The target is the heme-degrading monooxygenase HmoA from Actinomycetes.

Target sequence: MIRHIVLFKLAADDDAQRRDDAHEIAARLTALETQIPGIQSIRVDRDLGLVDGHWDVALVSEHDDNAALEAYQVHPAHKEAAAFIATVISDRAVVDYSI

Starting antibody Fv, numbered sequentially along each chain: VH: EVQLVQSGAEVKKPGSSVKVSCKASGGIFTHLTISWVRQAPGQGLEWMGVIIIFLGTTNYAQKFQGRVTITADESTSTAYMELSSLRSEDTAVYYCARTLLGDLSARSWGQGTLVTVSS VL: NFMLTQPHSVSESPGKTVTISCTRSSGSITSSYVQWYQQRPGSAPTTVIYENDYRPSGVPDRFSGSIDSSSNSASLTISGLKTEDEADYYCQSYDSSSKTAVFGGGTKLTVL

The predicted pose of the binder on its target:
Amino acid sequence: MIRHIVLFKLAADDDAQRRDDAHEIAARLTALETQIPGIQSIRVDRDLGLVDGHWDVALVSEHDDNAALEAYQVHPAHKEAAAFIATVISDRAVVDYSI
Amino acid sequence: EVQLVQSGAEVKKPGSSVKVSCKASGGIFTHLTISWVRQAPGQGLEWMGVIIIFLGTTNYAQKFQGRVTITADESTSTAYMELSSLRSEDTAVYYCARTLLGDLSARSWGQGTLVTVSS
Amino acid sequence: NFMLTQPHSVSESPGKTVTISCTRSSGSITSSYVQWYQQRPGSAPTTVIYENDYRPSGVPDRFSGSIDSSSNSASLTISGLKTEDEADYYCQSYDSSSKTAVFGGGTKLTVL
């Protein structure tokens, strides 16, 4: 089983815009659970916002193997969510590991 | 900011259908989630359903399941709500709202469309 | 599959403070964010609080939202009441199991 972890930094400086962008990242990614077969679990959560320098949003998902993870990433629904996310983030970081 | 402009008031007979339009501007239409909410005279707000445009999916309140159809036309940046088999108790102001996907919270509201159902 | 219960009406004098409650019938009030909408007579609703306690730009800071998990309720508090605050107020939350919005019955605020 593969655990996929993604961290996002939001691009906006305005607090209201940052809240809506974080909300929409989480909603759009968690909606994929019902649209993409083979996702074992997916969670998207905001940082507590208490420490300067922390990243803003975290995704944690689990997939059966690397082929399932690749199928997830190339799925049209994921590409649409990724297109939106690219418009609201300044950076992302990824770690994949076996569990 | 997303702005929503709805079609004008309508008078309908019982048993007919109505289709209300909601034109969106000021955002990327396919990224929007549009909810429909109605309000009968002297009554509260009643959620009817939602369209999640980038997924092409809808979800309806059970009360309206089978009578309501919510659609979107990307070429005109317009969402529609169609309510069939109209009854006098369907007389209401119908609102569209730009909502966020995660909690269906509204950020913008249309001006409302009065639909009167009378014989 | 829950209801949100609001008082039917509340009233208070200009300059005073009013609190409008929104009680969830089952499951925790903290399971989803609570929004508050203001509707003046003859007008569309406007959002005055979202995500429990956050004010949109343009909403006066005398409007505030709070959550009380022990009473399973949300509250809208309006301090320094003005006559223009006379309106209907609706709370709204989200039912994640059915993916539907749930509105409270609304509260008519009278400023006398």
């Amino acid at each position: 089983m593969i655990r996929h972890i993604v961290l996002f930094k939001l691009a906006a400086d305005d607090d209201a815009q940052r809240r809506d962008d974080a909300h929409e990242i989480a909603a759009r990614l968690t909606a994929l659970e019902t649209q993409i077969p083979g996702i074992q679990s997916i969670r998207v959560d905001r940082d507590l916002g208490l420490v300067d320098g922390h990243w803003d949003v975290a995704l944690v998902s689990e997939h059966d193997d690397n082929a399932a993870l690749e199928a997830y990433q190339v799925h049209p629904a994921h590409k649409e969510a990724a297109a939106f996310i690219a418009t609201v983030i300044s950076d992302r970081a990824v770690v994949d590991y076996s569990i | 900011e997303v702005q929503l402009v709805q079609s004008g008031a309508e008078v309908k007979k019982p048993g007919s259908s109505v289709k209300v339009s909601c034109k969106a501007s000021g955002g990327i239409f396919t990224h929007l989630t549009i909810s429909w909410v109605r309000q009968a005279p002297g009554q509260g707000l009643e959620w009817m359903g939602v369209i999640i445009i980038f997924l092409g999916t809808t979800n309806y309140a059970q009360k309206f399941q089978g009578r309501v159809t919510i659609t979107a036309d990307e070429s005109t940046s317009t969402a529609y709500m169609e309510l069939s088999s109209l009854r006098s108790e369907d007389t209401a102001v119908y609102y569209c709202a730009r909502t966020l996907l995660g909690d269906l919270s509204a950020r913008s509201w249309g001006q409302g469309t009065l639909v009167t159902v009378s014989s | 599959n829950f209801m949100l219960t609001q008082p039917h009406s509340v009233s208070e004098s200009p300059g005073k403070t009013v609190t409008i409650s929104c009680t969830r019938s089952s499951g925790s009030i903290t399971s989803s964010y609570v929004q508050w909408y203001q509707q003046r007579p003859g007008s569309a609703p406007t959002t005055v609080i979202y995500e429990n306690d956050y004010r949109p730009s343009g909403v006066p800071d005398r409007f505030s939202g709070s959550i009380d998990s022990s009473s399973n309720s949300a509250s809208l508090t309006i301090s320094g009441l003005k006559t223009e605050d006379e309106a209907d107020y609706y709370c709204q939350s989200y039912d994640s199991s059915s993916k539907t919005a749930v509105f409270g019955g609304g509260t008519k605020l009278t400023v006398l």

Every structure and every change in binding described here is computed, and none has been measured.

What does heavy L100R do to the starting design, our first reference? Predicted affinity falls. Heavy Leu100, in CDR-H3, lies against the target's Asp20, His23 and Glu24. Arginine keeps the His23 contact and forms a salt bridge with Asp20, but gives up the packing on both acidic residues. Even charged side chains offer carbon atoms to pack against, and here that fit seems worth more than an added charge pair.

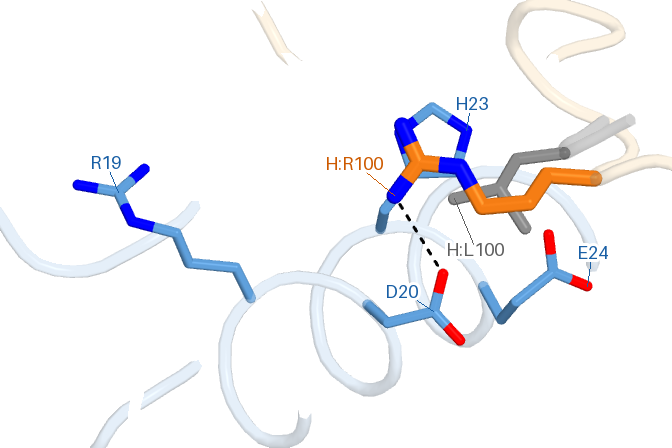
Heavy L100R, with the old side chain in gray, the new one in orange, and target Arg19, Asp20, His23 and Glu24 in blue. The close-ups each come from a single predicted structure, whose polar contacts are dashed; the discussion ignores those that don't recur across predictions.

What if heavy L100R comes together with heavy G102T? This mutant is far less likely to bind, by the model. In the reference, heavy Gly102 makes a backbone hydrogen bond to target His23. The mutant has no reliable pose, so its contacts are unknown. Since L100R alone costs less, the branched threonine probably adds a problem of its own.

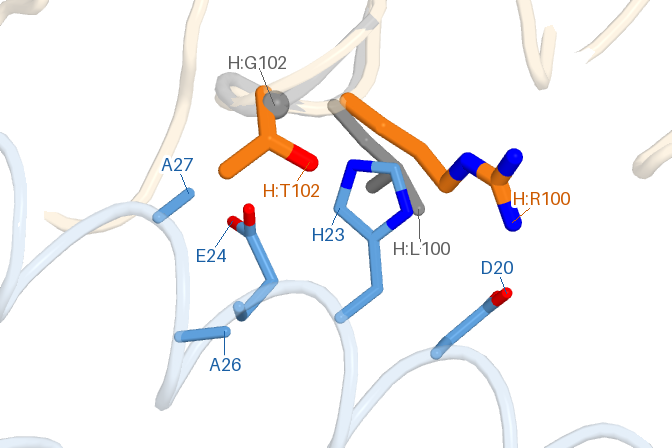
Heavy L100R and G102T laid onto the reference pose, near target Asp20, His23, Glu24 and Ala27.

How does heavy S105L fare, further along CDR-H3? Computed binding goes down sharply. Heavy Ser105 only grazes target His23, yet with leucine there the model cannot place the antibody with confidence. So faint a contact does not explain the loss, though the larger side chain may crowd the loop.

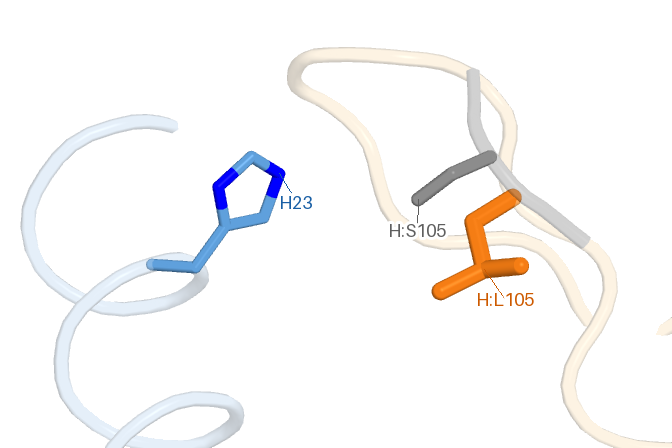
Heavy S105L beside target His23.

What happens with heavy L101F? Predicted affinity rises, and this mutant becomes the reference. Heavy Leu101 packs against target Ala27 and Arg28 while its backbone hydrogen bonds to Glu24. Phenylalanine keeps all of this and also reaches Ala31. Small alanines leave room on the face of a helix, which a broad ring plausibly covers better. Nearby, the backbone hydrogen bond of heavy Gly102 moves from target His23 to Glu24, and light Tyr33 settles against His23.

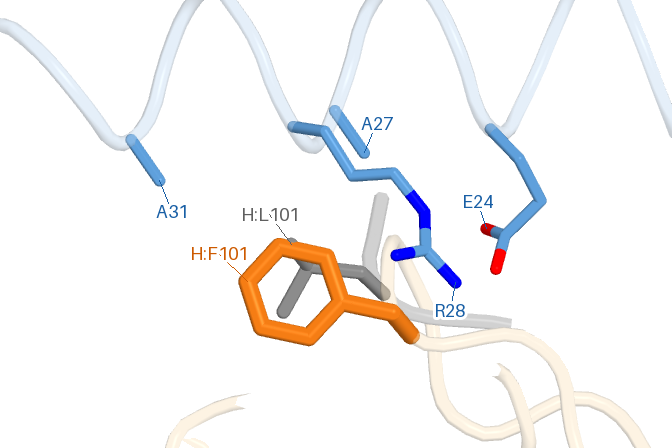
Heavy L101F with target Glu24, Ala27, Arg28 and Ala31.

What comes of pairing heavy F54W with heavy D103Q? The pair is predicted to be very harmful. In the reference, heavy Phe54 in CDR-H2 rests on target Arg28 and Glu80, and heavy Asp103 in CDR-H3 rests on His23. Both replacements are larger, and no dependable complex emerges to show which is responsible.

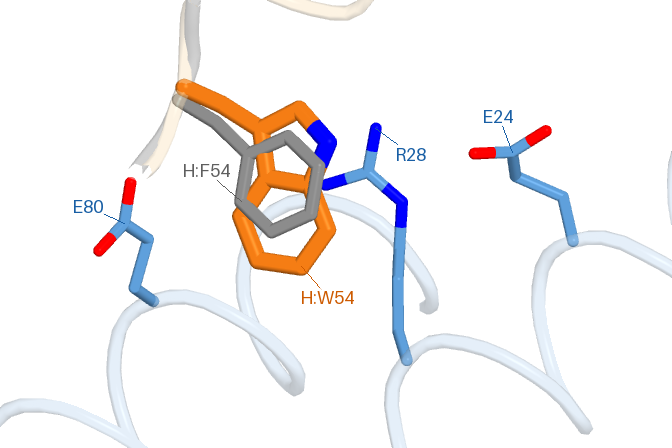
Heavy F54W with target Glu24, Arg28 and Glu80.

And heavy D103S, with no other mutation? It is predicted to bind much more weakly. The aspartate's contact with target His23 gives way to an uncertain pose. Serine is shorter and uncharged, so aspartate's size or charge may matter, either against the histidine or in shaping the loop.

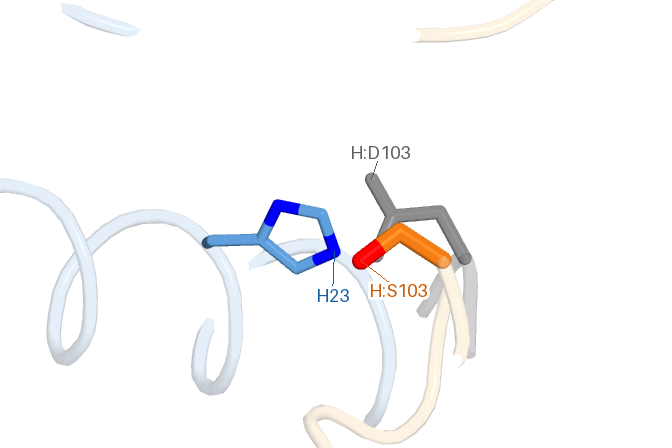
Heavy D103S beside target His23.

Does light Y50L, a framework mutation, make a difference? Computed binding goes down. Light Tyr50 brushes target Ala16 and Asp20, whereas leucine makes no lasting contact. An unfavorable approach between light Glu51 and target Asp20 also disappears, but that does not compensate. The ring may help fill this edge of the interface.

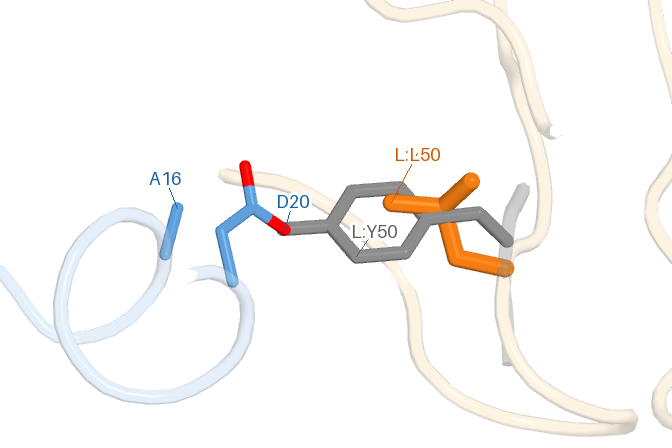
Light Y50L with target Ala16 and Asp20.

What is the effect of heavy F101A? Predicted affinity falls steeply. The phenylalanine covers target Ala27, Arg28 and Ala31, and without it the model finds no convincing placement. Alanine could in principle keep the backbone hydrogen bond to Glu24, so the missing side-chain packing is the likelier cause.

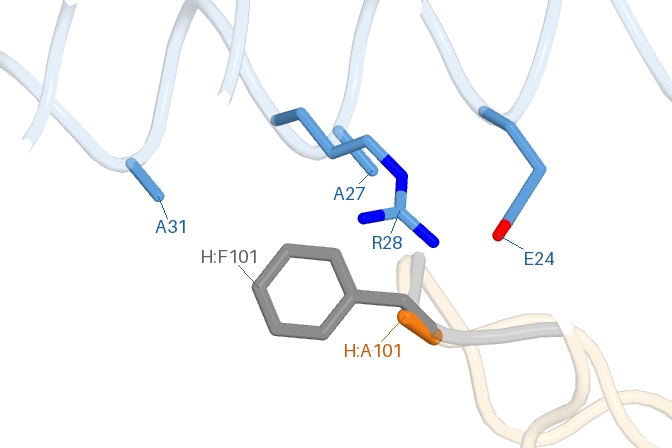
Heavy F101A with target Glu24, Ala27, Arg28 and Ala31.

How about heavy G102L, next door? The mutant is much less likely to bind, by the model. Heavy Gly102 brings its backbone close enough to hydrogen bond with target Glu24, while the leucine version has no settled pose. There may be no room for a side chain here, or the loop may need a bend that glycine adopts most easily.

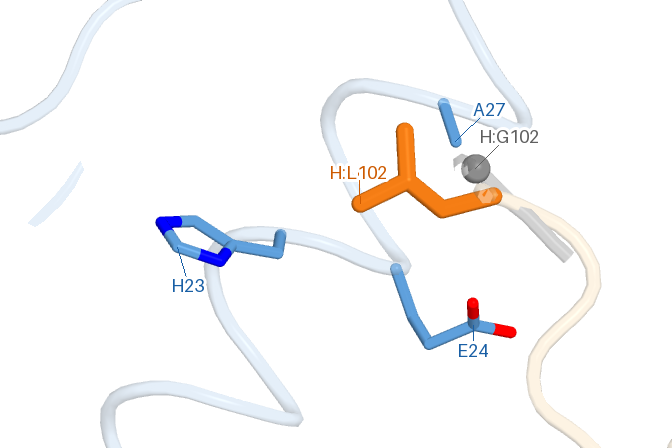
Heavy G102L with target His23, Glu24 and Ala27.

What does light D53K, a charge reversal in CDR-L2, bring? It is predicted to bind more tightly and is carried forward as the reference. Neither the aspartate nor the lysine holds a steady contact with the target, but the surroundings shift. Light Tyr33 gains a hydrogen bond to target Arg46, and light Tyr50 packs against Ala16 and Arg19. In exchange, light Glu51 loses its salt bridge to target Arg19, and light Tyr54 its hydrogen bonds to Asp15 and the Ala16 backbone. A positive charge may suit this acid-rich part of the target from a distance, though the contacts alone do not explain the gain.

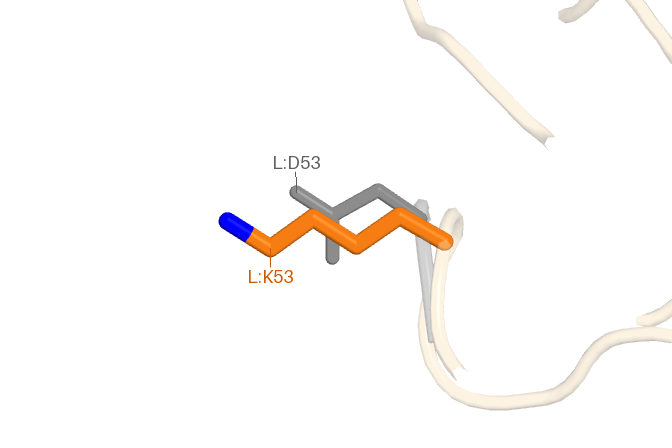
Light D53K, with no target residue close enough to be drawn.

Where do heavy F101Q and light E51D lead when combined? Computed binding goes down a long way, and the pose becomes unreliable. Glutamine puts a polar group in place of the ring that covers target Ala27, Arg28 and Ala31. Aspartate keeps the charge of light Glu51 but shortens its reach toward target Arg46, its salt bridge partner. Either mutation could account for the loss.

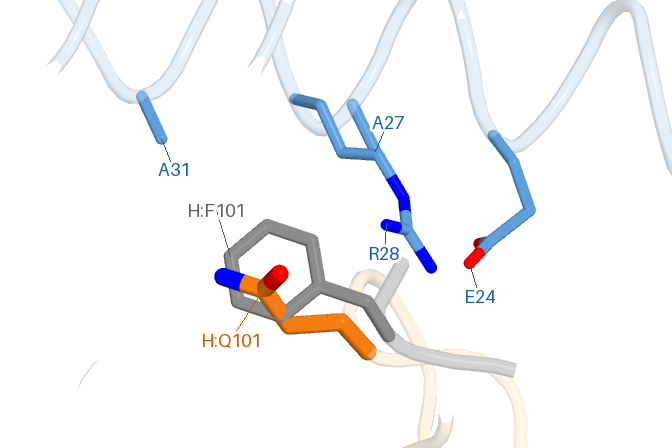
Heavy F101Q laid onto the reference pose, with target Glu24, Ala27, Arg28 and Ala31.

How does the model respond to heavy G102K? The mutation is predicted to be very harmful. Lysine might seem a match for target Glu24, which the glycine backbone hydrogen bonds to, but no trustworthy complex results. Together with the leucine mutant and the threonine-containing pair, this suggests that the position needs glycine's small size or flexibility.

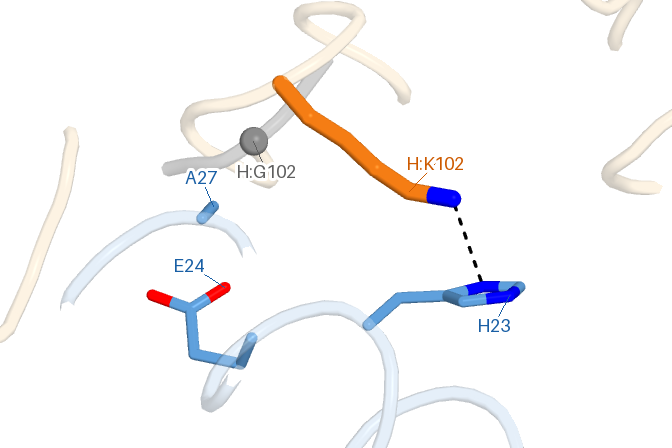
Heavy G102K with target His23, Glu24 and Ala27.

What follows from heavy L55S in CDR-H2? Predicted affinity falls by a large margin. Leucine lightly touches target Gln35, and serine makes an equally faint contact with Glu80. Heavy Phe54 leaves target Arg28 and picks up Ala83, heavy His31 gains Thr87, and light Tyr50 loses Ala16. The leucine may therefore matter mostly for how it positions its neighbors.

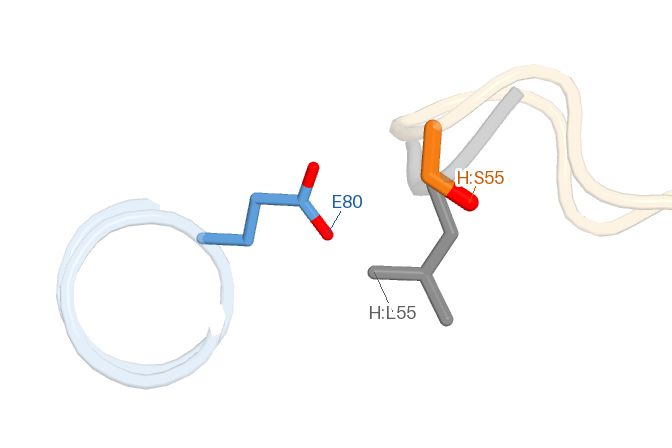
Heavy L55S near target Glu80, with the old binder laid onto the new pose.

Does light Y54V in CDR-L2 change anything? The mutant is predicted to bind far more weakly. Valine packs against target Arg19, as tyrosine does, and light Glu51 even regains its salt bridge to that arginine, so the contacts leave the result unexplained. One possibility is that an aromatic face suits arginine's flat, charged end much better than a small branched side chain does.

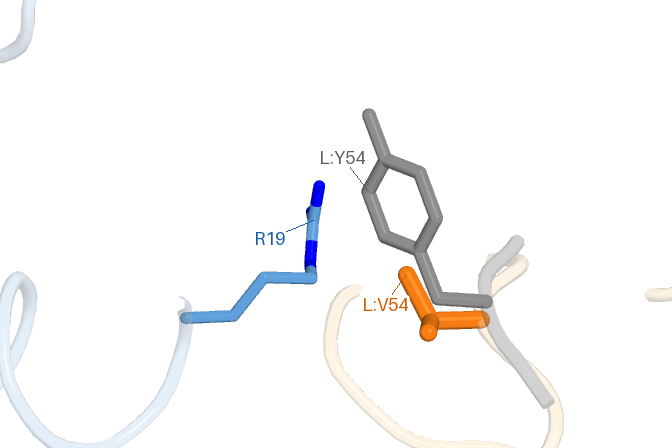
Light Y54V beside target Arg19.

What if heavy F101L puts the starting residue back? Computed binding goes down. Leucine holds on to target Glu24, Ala27 and Arg28 but no longer reaches Ala31. The hydrogen bond from heavy Gly102 returns to target His23, heavy Arg107 loses its packing on Asp20, and light Tyr33 loses its hydrogen bond to Arg46. Phenylalanine's predicted advantage thus holds with or without light D53K.

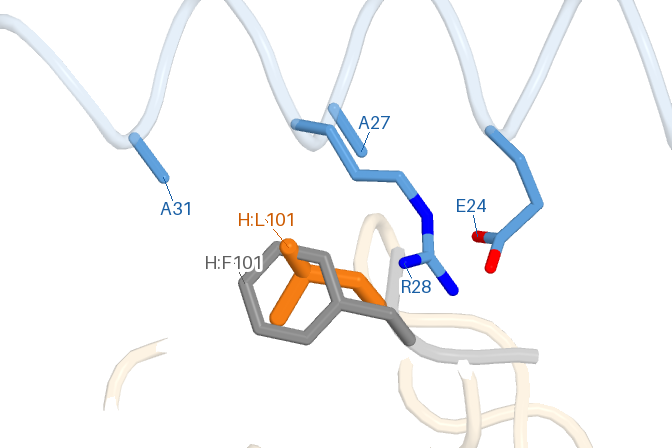
Heavy F101L with target Glu24, Ala27, Arg28 and Ala31.

How do heavy T30H and light S98T do together? The pair is predicted to be helpful, and both mutations enter the reference. Heavy Thr30 in CDR-H1 has no stable target contact, whereas histidine packs against target Glu80 and hydrogen bonds to it, a natural role for a ring NH beside a carboxylate. Light position 98, in CDR-L3, makes no steady contact before or after. The histidine offers the visible explanation, but neither mutation is tested alone, so the gain belongs to the pair.

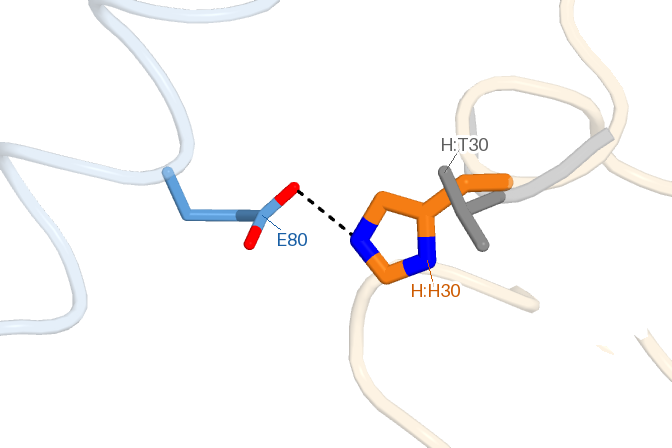
Heavy T30H beside target Glu80.

What is the result of heavy L100A? Predicted affinity falls sharply. Leucine spans target Asp20, His23 and Glu24, and with alanine the model loses confidence in the complex. Since arginine also does worse here, the site appears to favor a nonpolar side chain large enough to cover that patch.

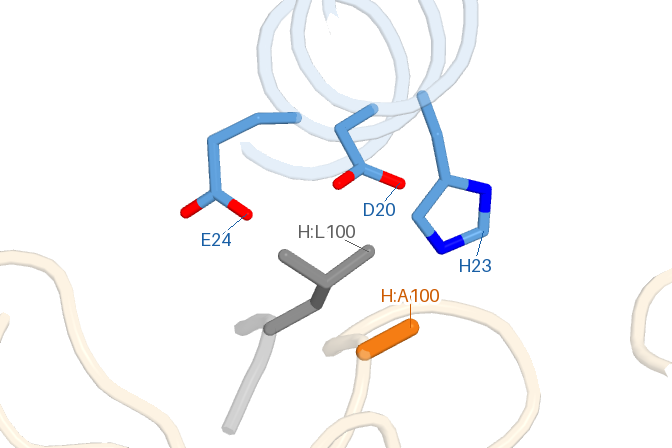
Heavy L100A with target Asp20, His23 and Glu24.

And light E51K combined with light Y54F? This mutant is far less likely to bind, by the model, and has no well-defined pose. Light Glu51 sits near the like-charged target Asp20, but it also hydrogen bonds to His23 and forms a salt bridge with Arg46, which lysine would be expected to repel. Phenylalanine keeps the ring that light Tyr54 lays against target Arg19 and drops only the hydroxyl. The charge reversal is the more drastic chemistry, but the two effects cannot be separated.

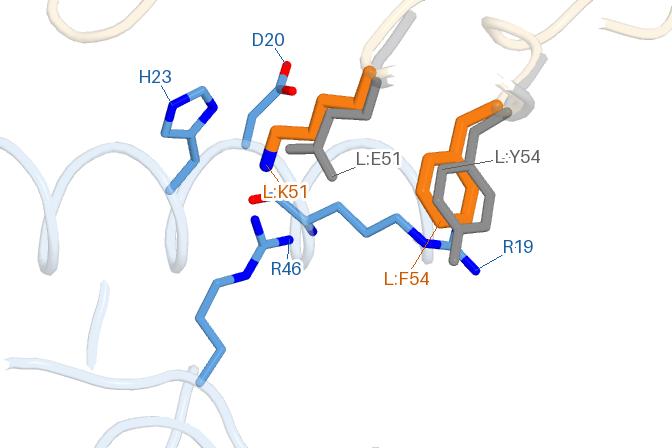
Light E51K and Y54F laid onto the reference pose, with target Arg19, Asp20, His23 and Arg46.

The best design in the series carries heavy T30H and L101F with light D53K and S98T, and it is predicted to bind much more tightly than the start, in a confidently modelled complex.

Its sequence: VH: EVQLVQSGAEVKKPGSSVKVSCKASGGIFHHLTISWVRQAPGQGLEWMGVIIIFLGTTNYAQKFQGRVTITADESTSTAYMELSSLRSEDTAVYYCARTLFGDLSARSWGQGTLVTVSS VL: NFMLTQPHSVSESPGKTVTISCTRSSGSITSSYVQWYQQRPGSAPTTVIYENKYRPSGVPDRFSGSIDSSSNSASLTISGLKTEDEADYYCQSYDSSTKTAVFGGGTKLTVL

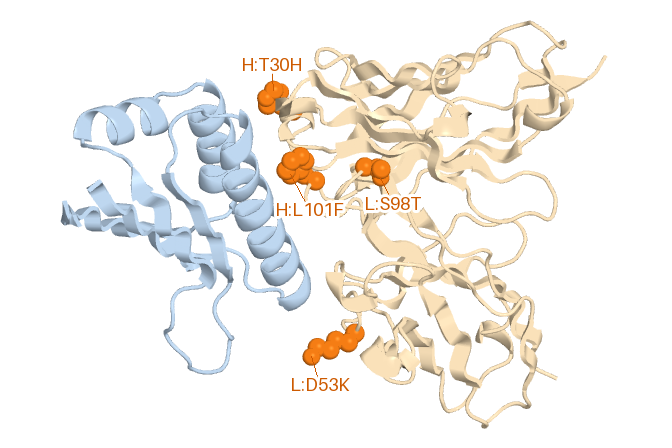
The whole final complex, with the target in pale blue, the binder in pale orange and the side chains that differ from the start as orange spheres.

Against HmoA, the predictions favor a CDR-H3 that lies closely along the helical surface from target Asp20 to Ala31. That means leucine at heavy 100, an aromatic ring at heavy 101 to reach Ala31, glycine at heavy 102 and aspartate at heavy 103, with heavy Arg107 supplying a salt bridge to Asp20. Beside this core, they favor keeping the hydrophobic heavy Leu55 next to Phe54, which rests on target Arg28 and Glu80. A hydrogen bond donor at heavy 30 may add to the hold on Glu80.

On the light chain, the predictions favor tyrosines at 50 and 54 around target Arg19, and lysine over aspartate at 53. Light Glu51, paired with target Arg46, looks worth keeping, although it is only changed alongside other mutations. The changes to avoid are trimming the large packing side chains, adding a side chain at heavy 102, putting bulk at heavy 105, and trading a close CDR-H3 fit for a positive charge simply because an acidic target residue is nearby.